Nanobody substitutions against a Pseudomonas HEPN AbiU2-like protein

The surface covered by this nanobody is made of two helical stretches and the loops near them, with many acidic side chains and a few aromatic ones. It belongs to a HEPN AbiU2-like domain-containing protein from Pseudomonas, and the sequence used may be just one domain of it. All structures and binding outcomes here were computed, and none was measured.

Target: MGELDLNGSRGYFKDLAGPAFDDFWCAYQADRPLDRRNFSLVYRRLIAACMLLNHFSDKIAAEFWPGVKKGEDRLKKLEPLIEAVSPAALLKLNACRHFSNDLKHVANKLHSFGSRPRNPGYDDPGEHDVFCFFMKYQDKADPVDLCIAAGDAFNFWRGYYSHEFRL

Starting nanobody: QVQLVESGGGLVQAGGSLRLSCAASGFTVGSAVMAWYRQAPGKEREWVAAISPSGGRTKYADSVKGRFTISRDNAKNTVYLQMNSLKPEDTAVYYCYVKYPRQYWGQGTQVTVSA

Predicted starting complex, target first:
């Protein structure tokens, strides 16, 4: 059943990470009031998208290096390949991984919430502001907008499966 | 994987109507803001209409308000542009567009409105 679709990284991306990102993006882009219920909806879907993207990264790295036992060692091999294609994408992928790892802690210390004006350009008919979820690395660098980072990170892997580049 | 394919363009007399279709694949049409743009010869590509996720809001360029209607059919994963009361100045290549999260464009479909 679903297990065959999820055994490999491609099936996992197509049937879990992709749909989770779709759900997140729909909620994030929906034109809804900035209230607690809608905040919770966007946040929960962001969490799911980032966690599944993080686990997907582990799966594809394991396929590239089946002989390397430690996941972190496999990711250390994957990161230079990603960086060679796009240093910006690596930054966004690492932000999503850091966010996902932080969620395992009893207290979430590394991210904050806010809102920004919806970009009301000609291709966005919405009227309400959008939620922002900022991830702060432990250095003093500018916070990363997790919704944008999740989008960029997911788009990187979509490009890979669309043969826009090779790793 | 994300692909947009426009159809329904053609030659039509002023005052006539056309319905453009944009068949999408690689994502769910209802999950993203989708839009139509057009480009007349020698001009920059200009925005025409947009539709929000779930179809709750639409927006139109002033030049087409009241004449054009953007809609979608989630079951067919397709976005439409119904163009009524066409004018010669509507002559252009029409492009389907989505940002999900990067920009994707279709190949375009030619609309020619004769006087």
């Amino acid at each position: 059943m679903g297990e065959l679709d999820l055994n490999g990284s491609r099936g996992y991306f197509k049937d879990l990470a992709g749909p989770a990102f779709d759900d997140f993006w729909c909620a994030y882009q929906a034109d809804r009031p900035l209230d607690r219920r809608n905040f919770s909806l966007v946040y929960r879907r962001l969490i799911a998208a980032c966690m599944l993207l993080n686990h997907f990264s582990d799966k594809i790295a394991a396929e590239f290096w089946p002989g390397v036992k430690k996941g972190e060692d496999r990711l250390k091999k994957l990161e230079p390949l990603i960086e060679a294609v796009s240093p910006a994408a690596l930054l966004k992928l690492n932000a999503c991984r850091h966010f996902s790892n932080d969620l395992k802690h009893v207290a979430n210390k590394l991210h904050s919430f806010g809102s920004r004006p919806r970009n009301p350009g000609y291709d966005d008919p919405g009227e309400h502001d959008v939620f922002c979820f900022f991830m702060k690395y432990q250095d003093k660098a500018d916070p990363v907008d997790l919704c944008i980072a999740a989008g960029d990170a997911f788009n990187f892997w979509r490009g890979y499966y669309s043969h826009e580049f090779r790793l | 994987q994300v692909q947009l394919v426009e159809s329904g363009g053609g030659l039509v007399q002023a005052g006539g109507s056309l319905r453009l279709s944009c068949a999408a694949s690689g994502f769910t049409v209802g999950s993203a803001v989708m839009a139509w743009y057009r480009q007349a010869p020698g001009k920059e590509r200009e925005w025409v209409a947009a539709i929000s996720p779930s179809g709750g809001r639409t927006k139109y360029a002033d030049s087409v308000k009241g004449r054009f209607t953007i809609s979608r059919d989630n079951a067919k994963n397709t976005v439409y542009l119904q163009m009524n009361s066409l004018k010669p100045e509507d002559t252009a290549v029409y492009y389907c567009y989505v940002k999900y999260p990067r920009q994707y464009w279709g190949q375009g479909t030619q609309v020619t409105v004769s006087a």

Numbering runs sequentially along each chain, with no antibody scheme. In the starting model, the binder's CDR3 lay against the target's helices around F21, W25 and N155, while CDR1, CDR2 and framework residue W47 met the target loop from Y122 to P125. Each mutant was built on and compared with the baseline, meaning the best design up to that point.

1. S52->R + K59->R + P101->D was strongly disfavored by the calculation. In the binder's CDR2, S52 had grazed target P125 and K59 had rested against it, while P101 in CDR3 had nestled among target F21, W25, G151 and N155. The mutant could not be placed reliably. A carboxylate beside those aromatic rings is a plausible cause, but the blame could not be divided among the substitutions.

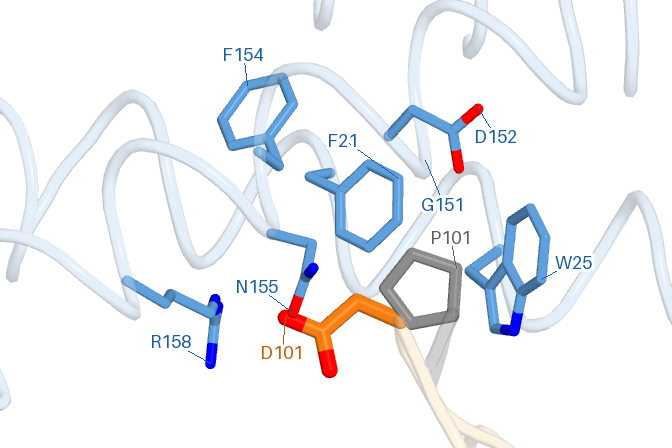
P101->D with target residues in blue, including F21, W25 and N155, the old side chain in gray and the new one in orange. Each close-up shows one of several predicted models, with close polar atoms joined by dashes; the description keeps to bonds found in a majority of the models.

2. R57->S was predicted to be helpful and became the baseline. This CDR2 arginine had formed salt bridges with target D31 and E127 and touched P125. Serine kept only target D31, through close contact and a hydrogen bond. Elsewhere, binder S31, V33 and P53 gained contacts with target D22, D123 and C26, respectively. Exposed salt bridges often contribute little, and the shorter side chain may have let the binder settle closer.

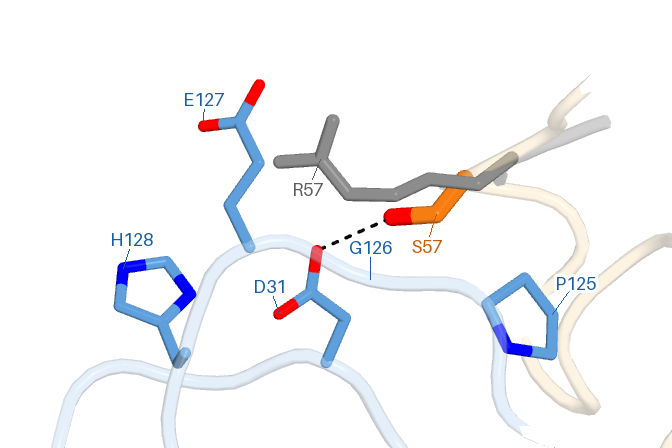
R57->S with target D31, P125 and E127.

3. Y104->W was expected to give a weaker binder and was dropped. The tyrosine, at the end of CDR3, had hydrogen-bonded to target N155 and leaned on R158. Tryptophan is larger and lacks that hydroxyl, which may have mattered in this background, but the model was too uncertain to show where it went.

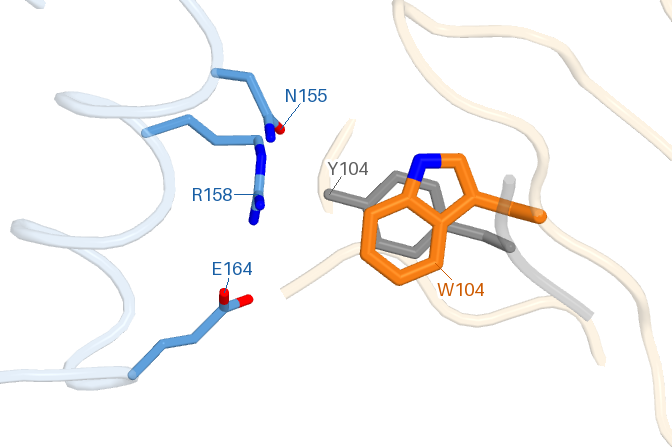
Y104->W with target N155, R158 and E164.

4. P101->I was predicted to be very harmful. The binder's proline had fitted against target F21, W25, G151 and N155, and with isoleucine no dependable complex emerged. Since isoleucine is also nonpolar, the site apparently needed more than hydrophobicity, perhaps proline's compact ring or its restraint of the CDR3 backbone.

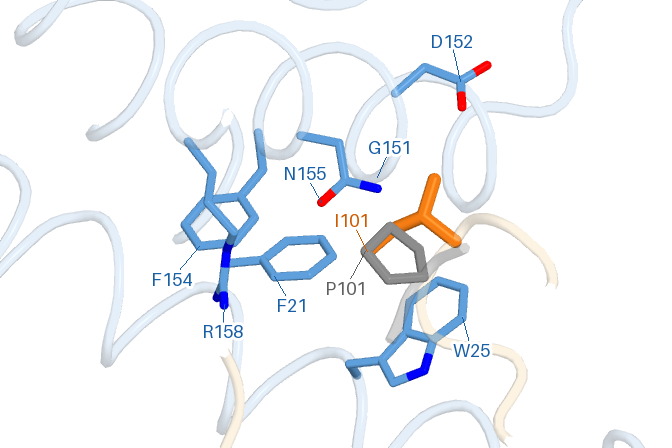
P101->I with target F21, W25, G151 and N155.

5. The calculation heavily disfavored P101->H. Histidine put a larger, polar ring where the binder's proline had met target F21, W25 and G151, and the binding mode became uncertain. That too was consistent with a tight site or a loop that relied on proline for its shape.

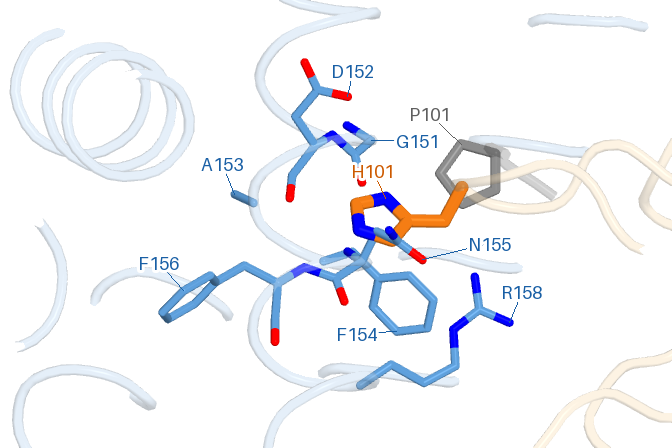
P101->H laid onto the earlier design's pose, with target G151, F154 and N155.

6. S31->K + R102->I + Y104->W was favored by the calculation, and all three were carried forward. In CDR1, K31 kept the serine's contact with target D22 and added a salt bridge to it. In CDR3, I102 stayed against target N155 but gave up the arginine's salt bridge to E164, while W104 lay on target R158 without the tyrosine's hydrogen bond to N155. The pose also shifted: binder V33 and Y37 gained contacts along target G121 to D124, binder V33 and A50 left P125, and binder P53 left Q29. This mutant alone could not apportion the credit, though it included a substitution that had been disfavored by itself.

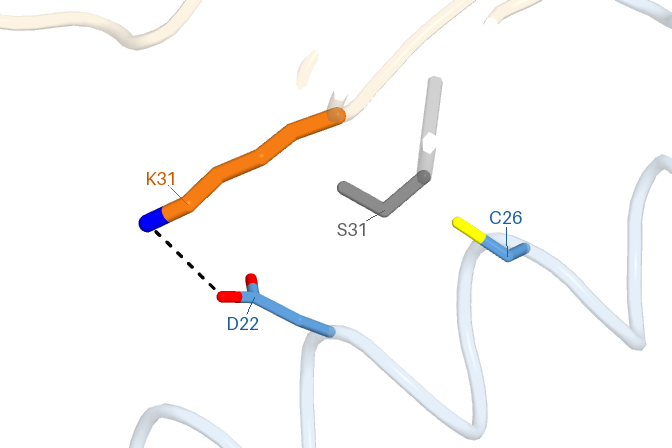
S31->K with target D22 and C26.

7. W104->Y, a reversion, was expected to give a much weaker binder, so tryptophan stayed. The indole had lain against target R158, whereas tyrosine hydrogen-bonded to that arginine. A broad aromatic face may have suited R158 better in the shifted pose. Together with mutant 3, this showed that the preference at binder position 104 depended on the accompanying substitutions.

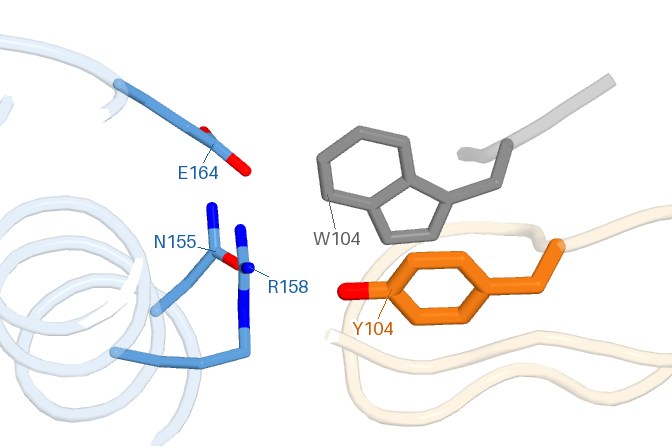
W104->Y with target N155, R158 and E164.

8. P101->L was strongly disfavored. By now the binder's proline touched target F154 as well as F21, W25, G151 and N155. Leucine, which lacks isoleucine's branch next to the backbone, also yielded no trustworthy placement, again suggesting a need for proline's own size or rigidity.

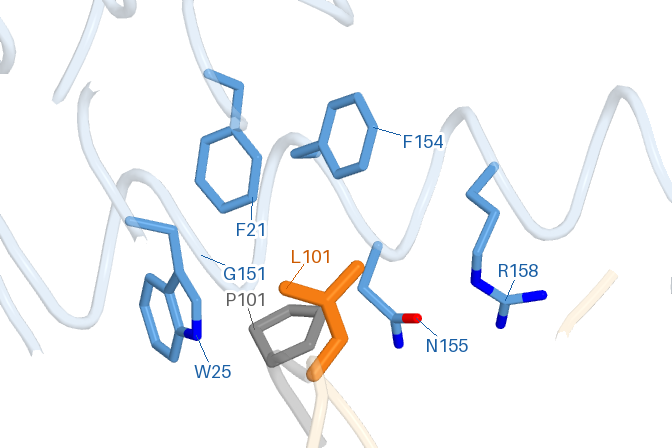
P101->L with target F21, W25, G151, F154 and N155.

9. For Y100->I, the prediction was of serious harm. This CDR3 tyrosine had hydrogen-bonded to target D22 while lying against W25 and F154. Isoleucine offers neither a hydroxyl nor a flat ring, and the complex was no longer modelled convincingly. Either loss, or both, could have been responsible.

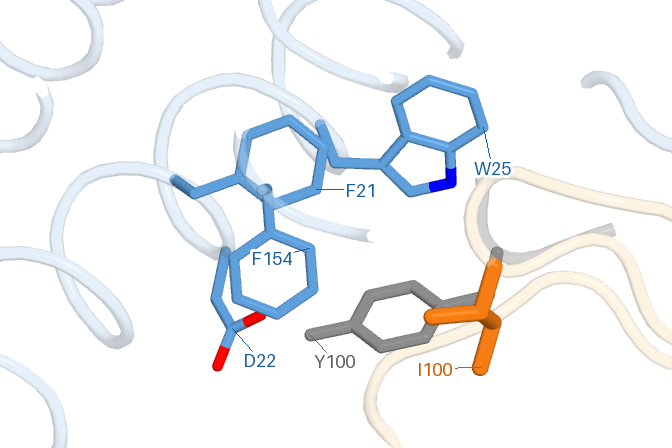
Y100->I laid onto the earlier design's pose, with target D22, W25 and F154.

10. V33->I was expected to give a stronger binder and was adopted as the baseline. The CDR1 valine had touched target Y122, D123 and D124. Isoleucine spanned target Q29, D124 and P125, with a backbone hydrogen bond to Q29, so the extra carbon probably helped fill the space between helix and loop. Binder K31 moved its salt bridge from target D22 to D23 and reached C26, and binder A50 regained P125. In exchange, binder Y37 lost target G121, and binder W47 lost a hydrogen bond to the backbone of P120.

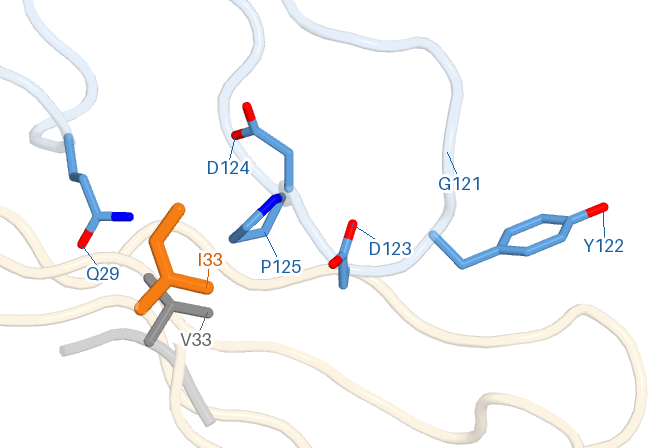
V33->I with target Q29 and the loop from G121 to P125.

11. S52->Y + K59->L + W104->R was predicted to be very harmful. Binder S52 had only brushed target D31 and P125, K59 had lain along P125, and W104 had covered R158. The mutant had no credible docked structure. Tyrosine may have crowded the CDR2 edge, and arginine may have been repelled by target R158, but neither was tested alone.

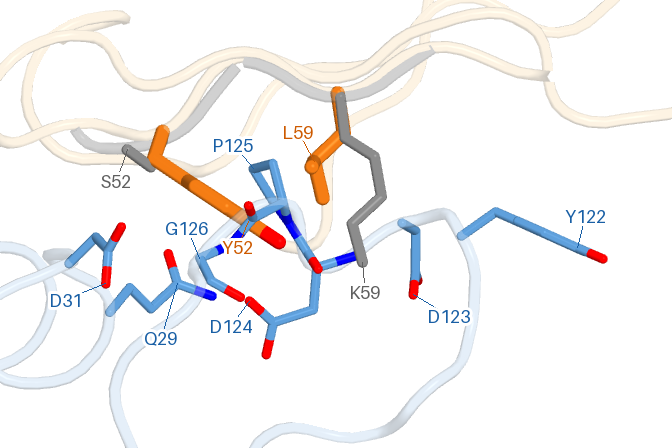
S52->Y + K59->L laid onto the earlier design's pose, with target D31, D124 and P125.

12. I51->V + P53->R + P101->M was heavily disfavored by the calculation. In the binder's CDR2, I51 had been marginal to target P125 and P53 had sat against target Q29 and A30. The new contacts could not be read reliably. The earlier results made the loss of binder P101 the leading suspect, without clearing the other two substitutions.

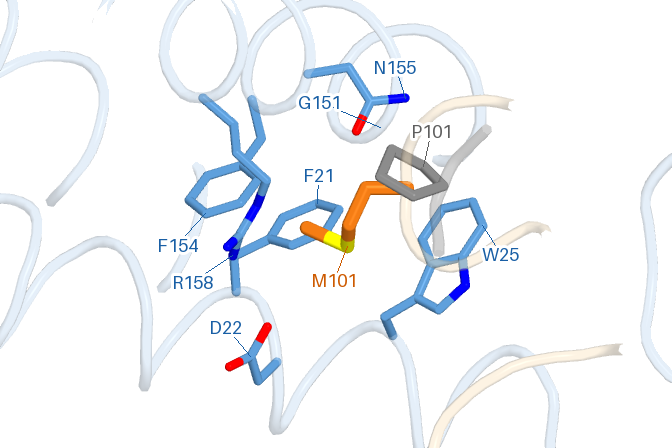
P101->M with target F21, W25, G151, F154 and N155.

13. With I33->Y + A50->F + I102->H, a far weaker binder was expected. Binder I33 and A50 had both met the target loop around P125, and I102 had rested on target N155. The calculation found no convincing arrangement for the mutant. Two new aromatic rings may have overfilled the space beside the loop, although the histidine could also have contributed.

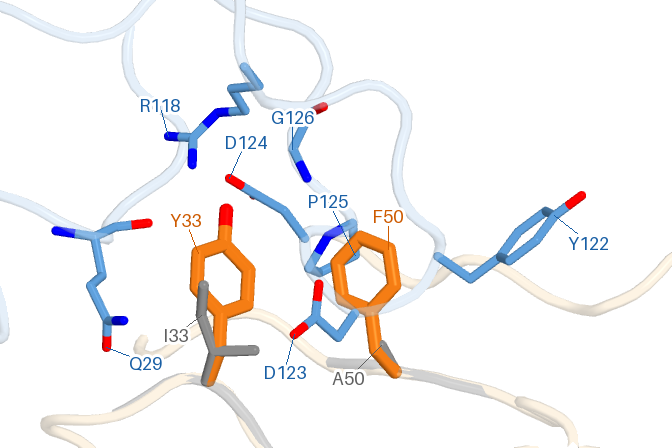
I33->Y + A50->F laid onto the earlier design's pose, with target Q29, D123, D124 and P125.

14. A32->V was predicted to be harmless, but brought no gain and was not kept. Alanine and valine at this CDR1 position both made only glancing contact with target W25 and Q29, so the added bulk apparently found little to engage.

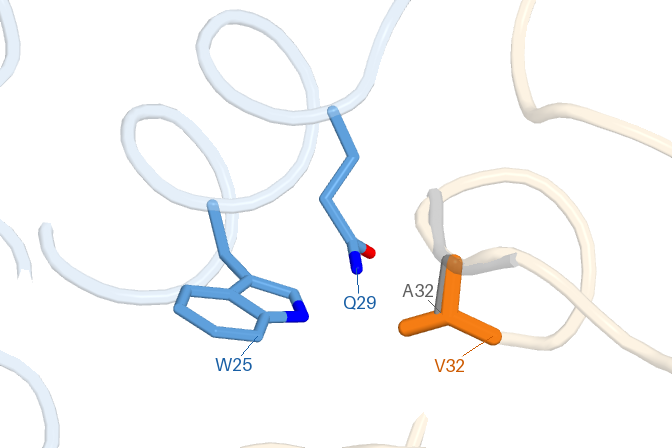
A32->V with target W25 and Q29.

15. Y97->L was neither favored nor disfavored, and the baseline kept its tyrosine. That CDR3 residue had hydrogen-bonded to target D123, which leucine scarcely reached. Binder Y37 took over the hydrogen bonding to D123 and binder K99 also came into contact with it, which probably offset the loss.

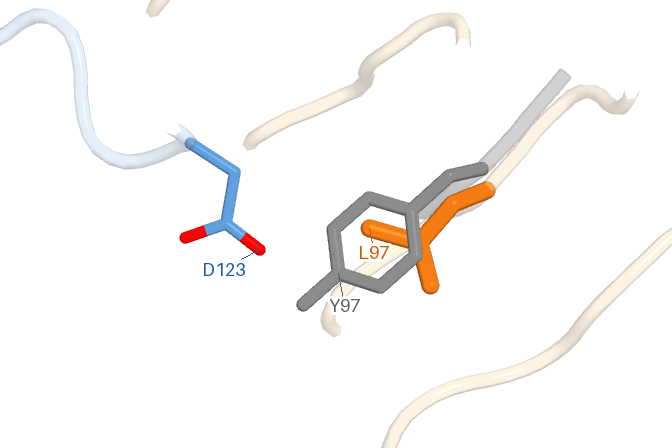
Y97->L with target D123.

16. V29->F was predicted to do considerable harm. Neither side chain at this CDR1 position touched the target consistently. However, binder I33 lost its side-chain contact with target Q29 and binder P53 left target Q29 and A30, while binder T28 gained a hydrogen bond to target D22. The effect seemed indirect, perhaps because the large ring reshaped CDR1.

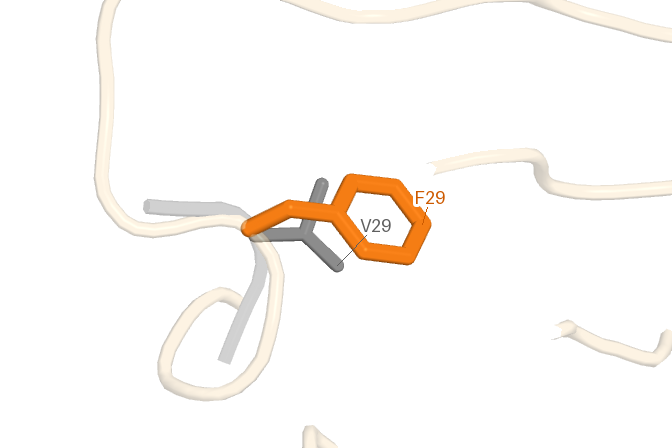
V29->F, with no target residue close enough to be drawn.

17. W104->Q was disfavored by the calculation and was not kept. The binder's tryptophan had lain against target R158, whereas glutamine made no lasting contact with the target. This supported the inference that a large aromatic face suited the position in this background.

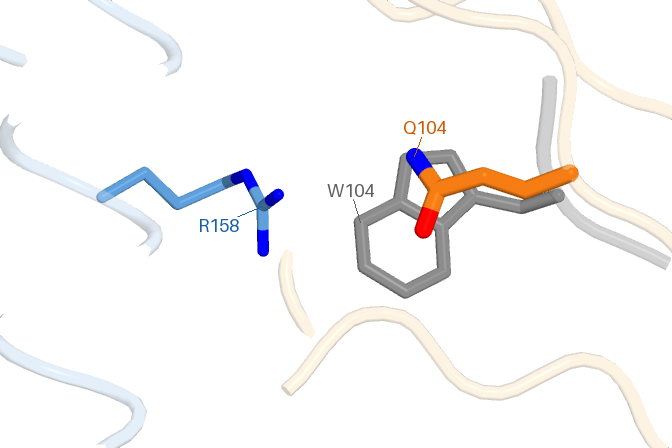
W104->Q with target R158.

The best design overall was mutant 10, carrying S31->K + V33->I + R57->S + R102->I + Y104->W. It was predicted to be a much stronger binder than the starting nanobody, and its interface was modelled with confidence.

Final nanobody: QVQLVESGGGLVQAGGSLRLSCAASGFTVGKAIMAWYRQAPGKEREWVAAISPSGGSTKYADSVKGRFTISRDNAKNTVYLQMNSLKPEDTAVYYCYVKYPIQWWGQGTQVTVSA

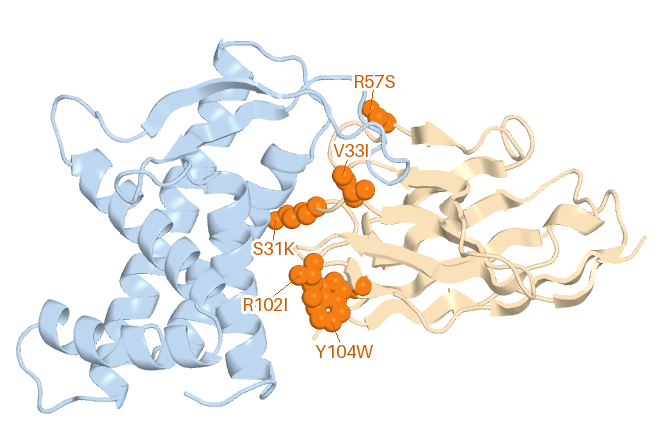
The whole final complex, with the target in pale blue, the binder in pale orange and the side chains that differ from the start as orange spheres.

For this target, the predictions favored a core of binder P101 and Y100: a compact proline against target F21, W25, G151, F154 and N155, and beside it an aromatic ring able to hydrogen-bond to target D22. Every mutant that replaced either was strongly disfavored. Tryptophan at binder position 104 was preferred against target R158, but only once K31, near target D22 and D23, and I102, on target N155, were present. The individual contributions of those two were never separated.

Around that core, the predictions favored a medium-sized aliphatic residue at binder position 33, between target Q29 and P125, and a small hydrogen-bonding residue at 57, facing target D31. Acidic as the surface was, a salt bridge was not automatically the better choice. Binder positions 32 and 97 each tolerated the substitution tried. The calculations argued against a bulky ring at binder position 29 and, less certainly because these changes came in combinations, against large side chains at 33, 50, 52 and 53.